# A nanobody against a PadR family regulator

## The target and its site

Our target is a DNA-binding transcriptional regulator of the PadR family, from Streptosporangiales. The site combines helices from both ends of its sequence with neighbouring loops, and it mixes hydrophobic side chains with polar and charged ones.

Here is the target: MTDQMLSVLSVLLVCAGSEKGRYGQAIAAATALRTGTVYPILIRFERAGWVTSRWEERDDPSESRDSGALRKYYKLTPEGRERARDALTRREEELAKAVSSLRLVLPPGSVLGQ

And here is our starting nanobody: EVQLVESGGGLVQAGGSLRLFCAASGFLLFAIVMAWLRQAPGKRREWVALILYLGNTVYADSVKDRFTISRDNAKNTVSLQMNSLKPEDTAIYFCARVRSYGIALWGQGTQVTVSS

In silico complex, binder last:
Amino acid sequence: MTDQMLSVLSVLLVCAGSEKGRYGQAIAAATALRTGTVYPILIRFERAGWVTSRWEERDDPSESRDSGALRKYYKLTPEGRERARDALTRREEELAKAVSSLRLVLPPGSVLGQ
Amino acid sequence: EVQLVESGGGLVQAGGSLRLFCAASGFLLFAIVMAWLRQAPGKRREWVALILYLGNTVYADSVKDRFTISRDNAKNTVSLQMNSLKPEDTAIYFCARVRSYGIALWGQGTQVTVSS
């Protein structure tokens, strides 16, 4: 699982208490990923049964806004929440080991990322 | 624009405390792995503290129990509380966004100087 996929999962997991969920542009903003990266990830997760989506309802007072096209909101399913926690936990263990060994962060002569 | 800006550095006597801040713009900090690193004169850059996707933290042995990394989602900041400072903690401190292949984004750094 890529870092980009994990970032999307972490946003959805943090927002899991929200019945409304989050729309794709909000997820993109939160992760600093382009929507062209975020939407294919969300589609993959939806096909896997980890994410469900719904279209915004125009007449819903909680979603009353004047801007343009309707938004599609995404949230984790119960299976998706479990899978997201498992995937994030595995990556956290990998990063903790890499930091402890100093192999990931401090190679000699490393160029700083931009 | 995606940017990290550190602040809160300065001069402090040994045994003192200092709190560093890292402000992010253009993205939200809670969705990613963030770190504090430091570089002392003449030494390699080293990890200090890491805050993970789910909020779990990892510390270098040299700072464990003295330093605390935390994240404020409302202010979109990561901070480093540094207590019981030693002259050996003197360094430029950097805030960084971490990915599996290394550091994706760095701040410019803030100087911390601990006098004996």

Numbering runs sequentially along each chain, without an antibody scheme, and residues are the binder's unless I assign them to the target. Every structure and change in binding I describe is computed rather than measured.

At the start, CDR1 lies against target S10, V11, V14 and A30, CDR2 gathers around target L88 and E92, and CDR3 reaches target D3. Each design adds mutations to the best one so far, which I call the working design.

## The loops against the target helices

We begin with V33R and S100G, and the predicted grip is looser than before. V33 rests on target L95, while S100 hydrogen-bonds to target D3 through backbone and side chain. The variant has no reliable pose, but a charge beside leucine or the missing hydroxyl could be responsible.

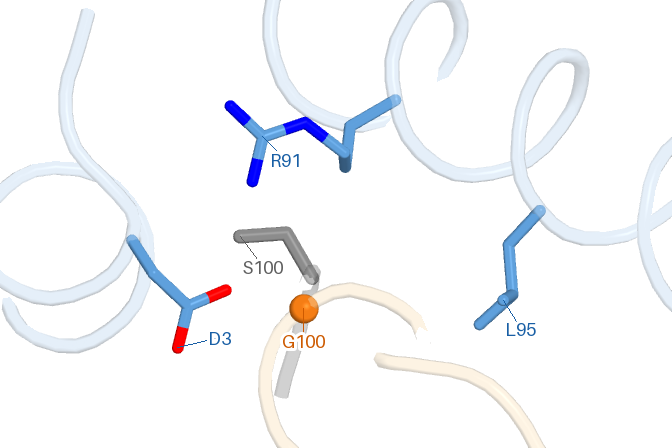
S100G near target D3, R91 and L95, with the old side chain gray, the new residue orange and the target blue. In every panel, a dashed line is a polar contact in that particular model; the description keeps to bonds found in a majority of the models.

The binder with L52D and Y101F is predicted to fall far short of the working design. L52 lies against target E92, whereas Y101 only grazes target D3 and L104. The new arrangement is uncertain, though aspartate beside glutamate would plausibly bring repulsion.

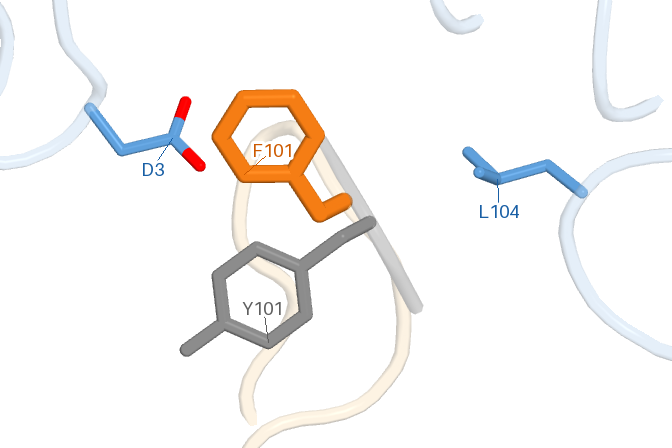
Y101F laid onto the earlier design's pose, with target D3 and L104.

L28E with R99S is expected to leave binding about as it is. E28 keeps the backbone hydrogen bond and packing with target A30 and adds a salt bridge to target R22, while position 99 remains marginal. Nearby, CDR1's backbone bonds rearrange and F27 leaves target A32, so gains and losses may cancel. We keep the starting sequence.

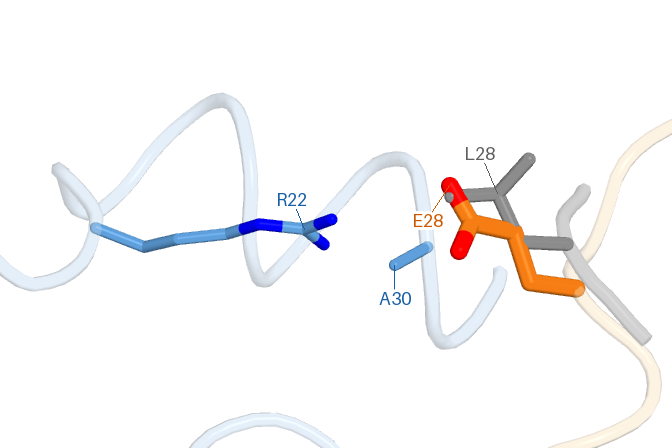
L28E with target R22 and A30.

## CDR2 around target L88 and E92

With L28Y and L54V, the modelled grip is far looser, and the binder cannot be placed with confidence. In the working design, L28 touches target A30, and L54 covers target L88 and E92 while bonding to that glutamate through its backbone. Valine may be too short, or tyrosine too bulky.

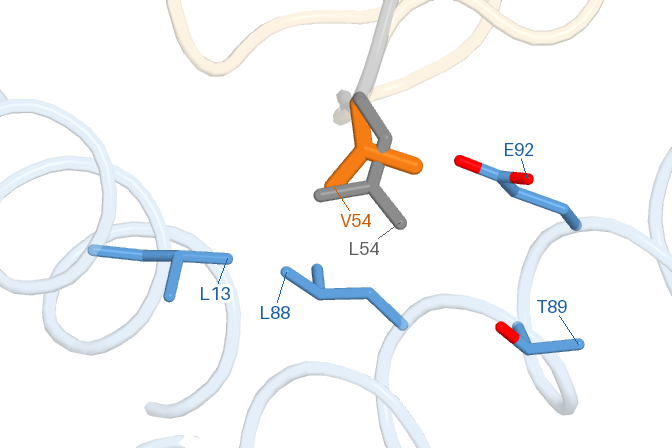
L54V with target L13, L88, T89 and E92.

The binder with L52I and Y53V is predicted to underperform the working design by a wide margin. Y53 spans target L6, S10, L88 and R91, and both original residues engage target E92. Without a trustworthy pose, I can only infer that valine lacks the ring's reach, or that branching near the backbone disturbs the loop.

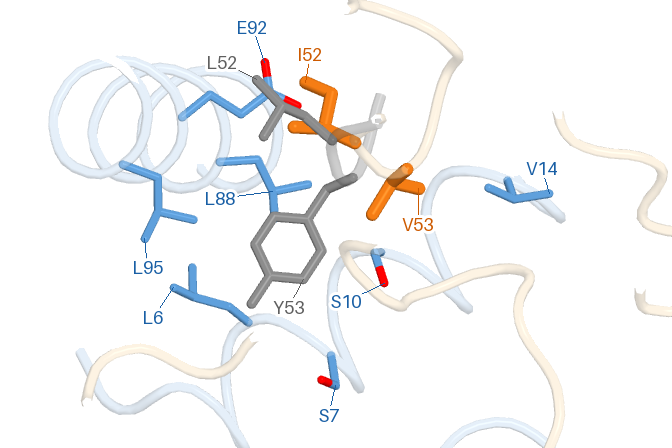
Y53V and L52I laid onto the earlier design's pose, with target residues including L6, S10, L88 and E92.

L52S with N56S is expected to weaken binding. Both positions serve target E92, L52 by packing and N56 by a hydrogen bond. The new contacts are unresolved, but serine may be too small for either job.

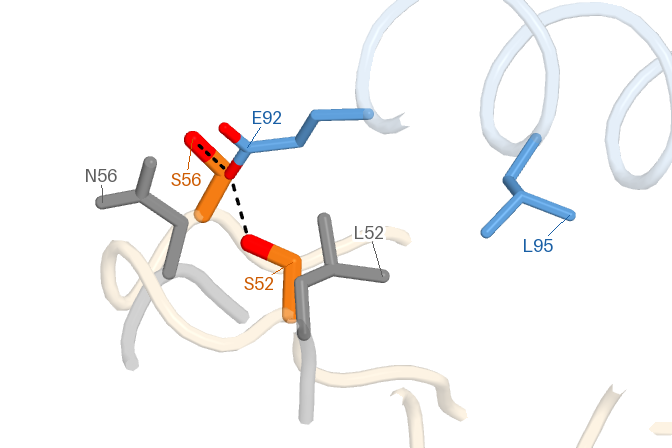
L52S and N56S with target E92 and L95.

For Y53N with G55I, the computed grip is much looser, with no dependable pose. Asparagine gives up the ring that spreads across the target helices. G55 hardly meets target E92, but glycine permits backbone turns that isoleucine resists, so the loop's shape may suffer too.

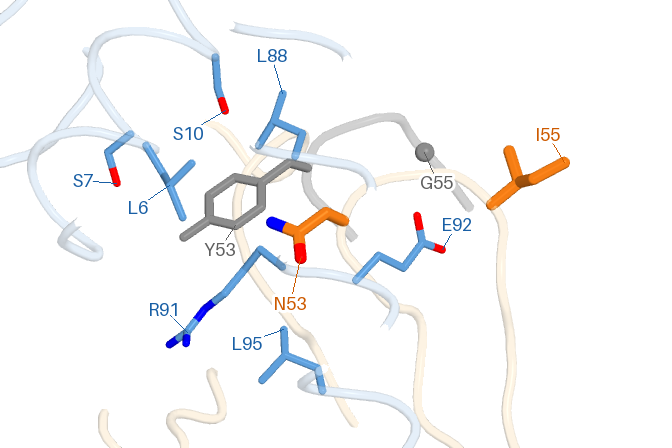
Y53N and G55I with target residues including L6, S10, L88, R91 and E92.

The binder with L52V and I103V is predicted to trail the working design. I103 has no steady partner here, so suspicion falls on shortening the leucine beside target E92. That remains a guess, since the mutations come together and the variant's placement is unclear.

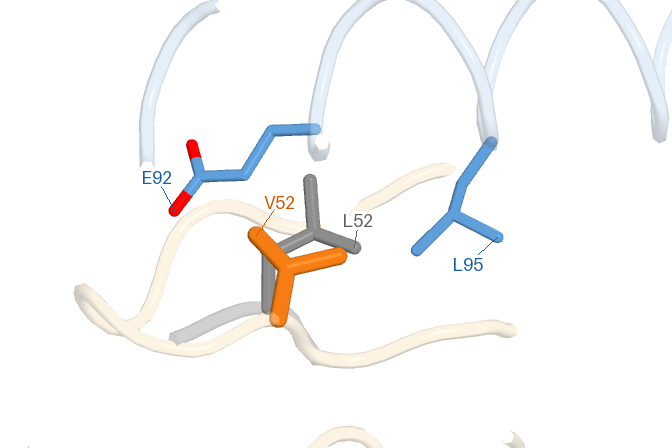
L52V with target E92 and L95.

L54N with R99Y is expected to weaken binding greatly. R99 only skims target D3 and L104, while L54 gives target L88 a hydrophobic partner that asparagine would probably replace poorly. No convincing pose emerges, and our working design is still the starting nanobody.

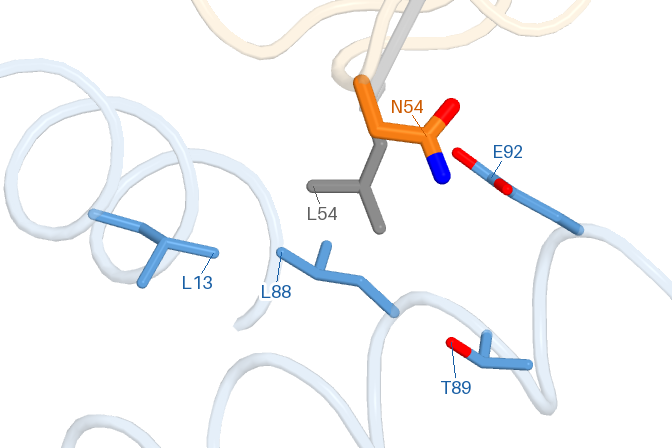
L54N laid onto the earlier design's pose, with target L13, L88, T89 and E92.

## CDR3 and contacts from the other loops

With Y101F and G102Q, the predicted grip is tighter than before. Where tyrosine only brushes target D3 and L104, F101 settles against target R91, E94, L95 and A98. Position 102 goes from a faint touch on target L104 to no steady contact.

Dropping the hydroxyl may let the ring bury itself along that helix, though glutamine could also reshape the loop. The earlier loss with Y101F now points more towards its partner, L52D. We carry F101 and Q102 forward.

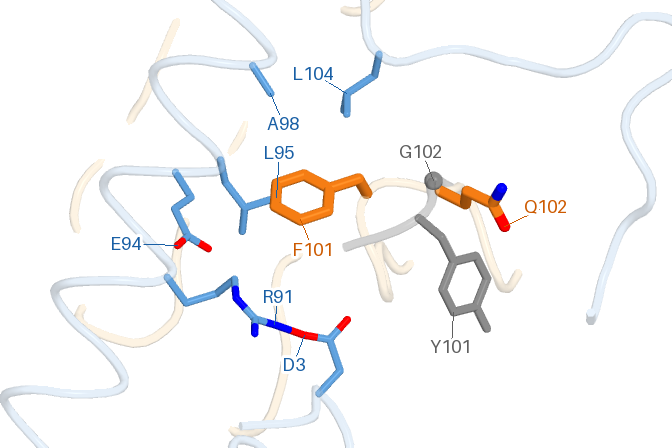
Y101F and G102Q with target D3, R91, E94, L95, A98 and L104.

The binder with V58N and S100N is predicted to roughly match the new working design. Position 58 eases away from target A96. N100 keeps the backbone bond to target D3 but trades serine's side-chain bond for packing. Also lost are L37's packing with target L106, Y53's with target E92, and R97's bond to target T31. The contacts don't explain why this costs so little, and we adopt neither mutation.

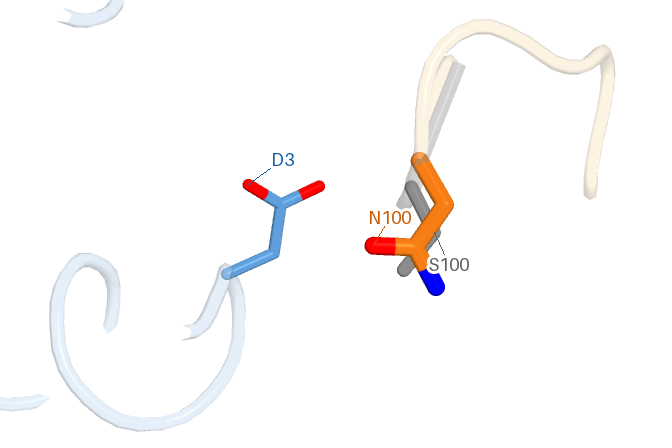
S100N with target D3.

F30S with S100N is expected to leave binding essentially unchanged. S30 loses the ring's contacts with target V11 and V14 but keeps the backbone bond to target S10. N100 behaves as before, and L37 again leaves target L106. Perhaps the backbone matters more than the ring at position 30. The working design stays.

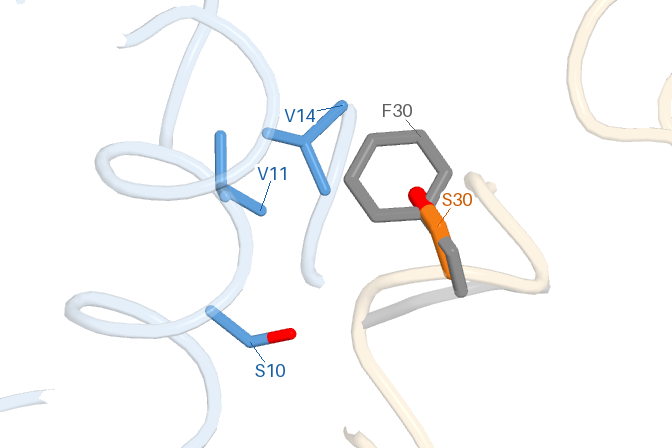
F30S with target S10, V11 and V14.

## Position 53 and the target helix

With G26W and Y53L, the modelled grip is far looser, and the pose is unsettled. G26 scarcely reaches target A29 and A32, while Y53 now leans on target L88 and E92. Hydrophobicity alone may not replace the ring, although tryptophan could equally crowd CDR1.

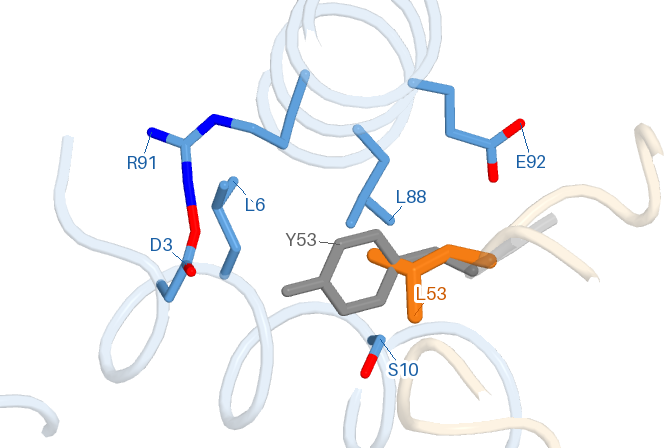
Y53L with target D3, L6, S10, L88, R91 and E92.

The binder with Y53S and L54T is predicted to do far worse than the working design. Both original residues press against target L88 and E92 and make backbone bonds to the latter. We have no firm picture of the variant, but two small polar side chains probably leave that surface uncovered.

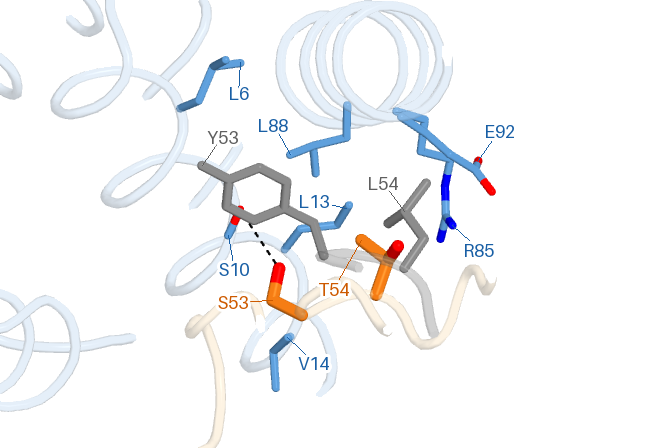
Y53S and L54T with target residues including L6, S10, L88 and E92.

## CDR3 between the target's two ends

V58A with S100F is expected to weaken binding. Alanine largely gives up valine's contact with target A96. F100 keeps the backbone bond to target D3 but sets a nonpolar ring against it in place of a hydrogen-bonding hydroxyl. L37 and Y53 also lose packing with target L106 and E92, respectively. Since the asparagine pair tolerates similar losses, a ring beside the acid may be the difference.

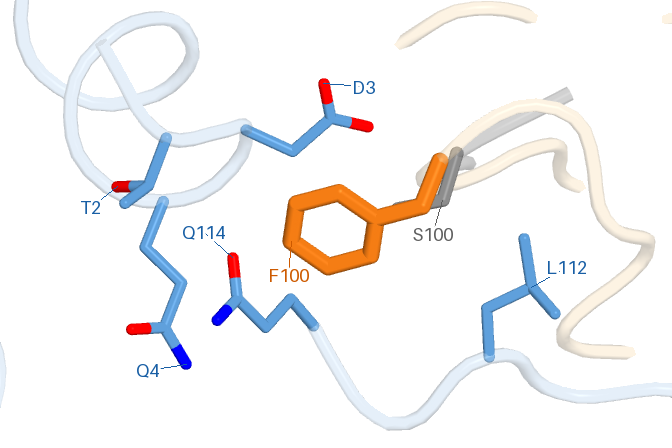
S100F with target T2, D3, Q4, L112 and Q114.

With S100N and I103Y, the predicted grip is tighter. In the working design, I103 rests on target L106. Y103 instead lies against target L102 and L104, hydrogen-bonds to the backbone of target V99, and pairs backbone to backbone with target R103 and V105, much as a strand would.

N100 keeps only the backbone bond to target D3, and the same L37, Y53 and R97 contacts lapse as in the asparagine pair. Because two other designs with S100N come out level, tyrosine is the likelier contributor, though it is never tested alone. We keep both mutations.

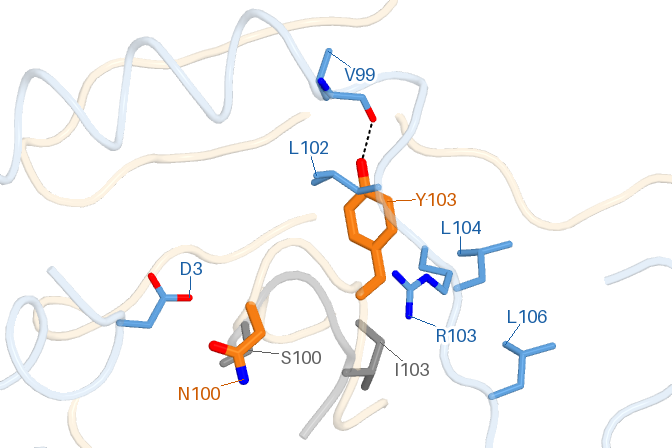
I103Y and S100N with target D3, V99, L102, R103, L104 and L106.

## The interface as a whole

The best design carries S100N, Y101F, G102Q and I103Y, all in CDR3. It is predicted to bind far better than the start, with moderate confidence in the modelled interface.

Here is its sequence: EVQLVESGGGLVQAGGSLRLFCAASGFLLFAIVMAWLRQAPGKRREWVALILYLGNTVYADSVKDRFTISRDNAKNTVSLQMNSLKPEDTAIYFCARVRNFQYALWGQGTQVTVSS

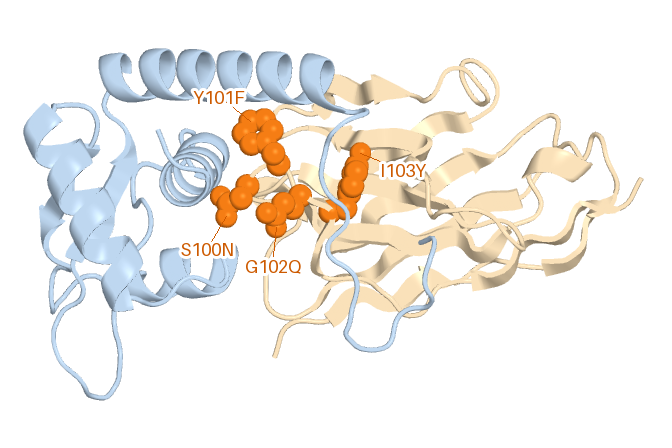
The whole final complex, with the target pale blue, the binder pale orange and side chains that differ from the start as orange spheres.

So what does this target want? The predictions favor keeping L52, Y53 and L54 as a broad hydrophobic and aromatic surface around target L88 and E92, with N56 bonding to the glutamate. Further along that helix, V33 meets target L95, and W47 and L50 meet target V99.

In CDR3, they favor a phenylalanine at 101 against target R91, E94 and L95, and a tyrosine at 103 that combines packing with hydrogen bonds along target V99 to V105. Serine or asparagine suits position 100, and positions 28 and 30 seem to allow some change while their backbone bonds hold.

They argue against shrinking or adding polarity to positions 52 to 54, where every design with a mutation is predicted to bind worse. More tentatively, since the mutations come in pairs, they disfavor an acid beside target E92, a charge beside target L95 and a bulky ring at position 100.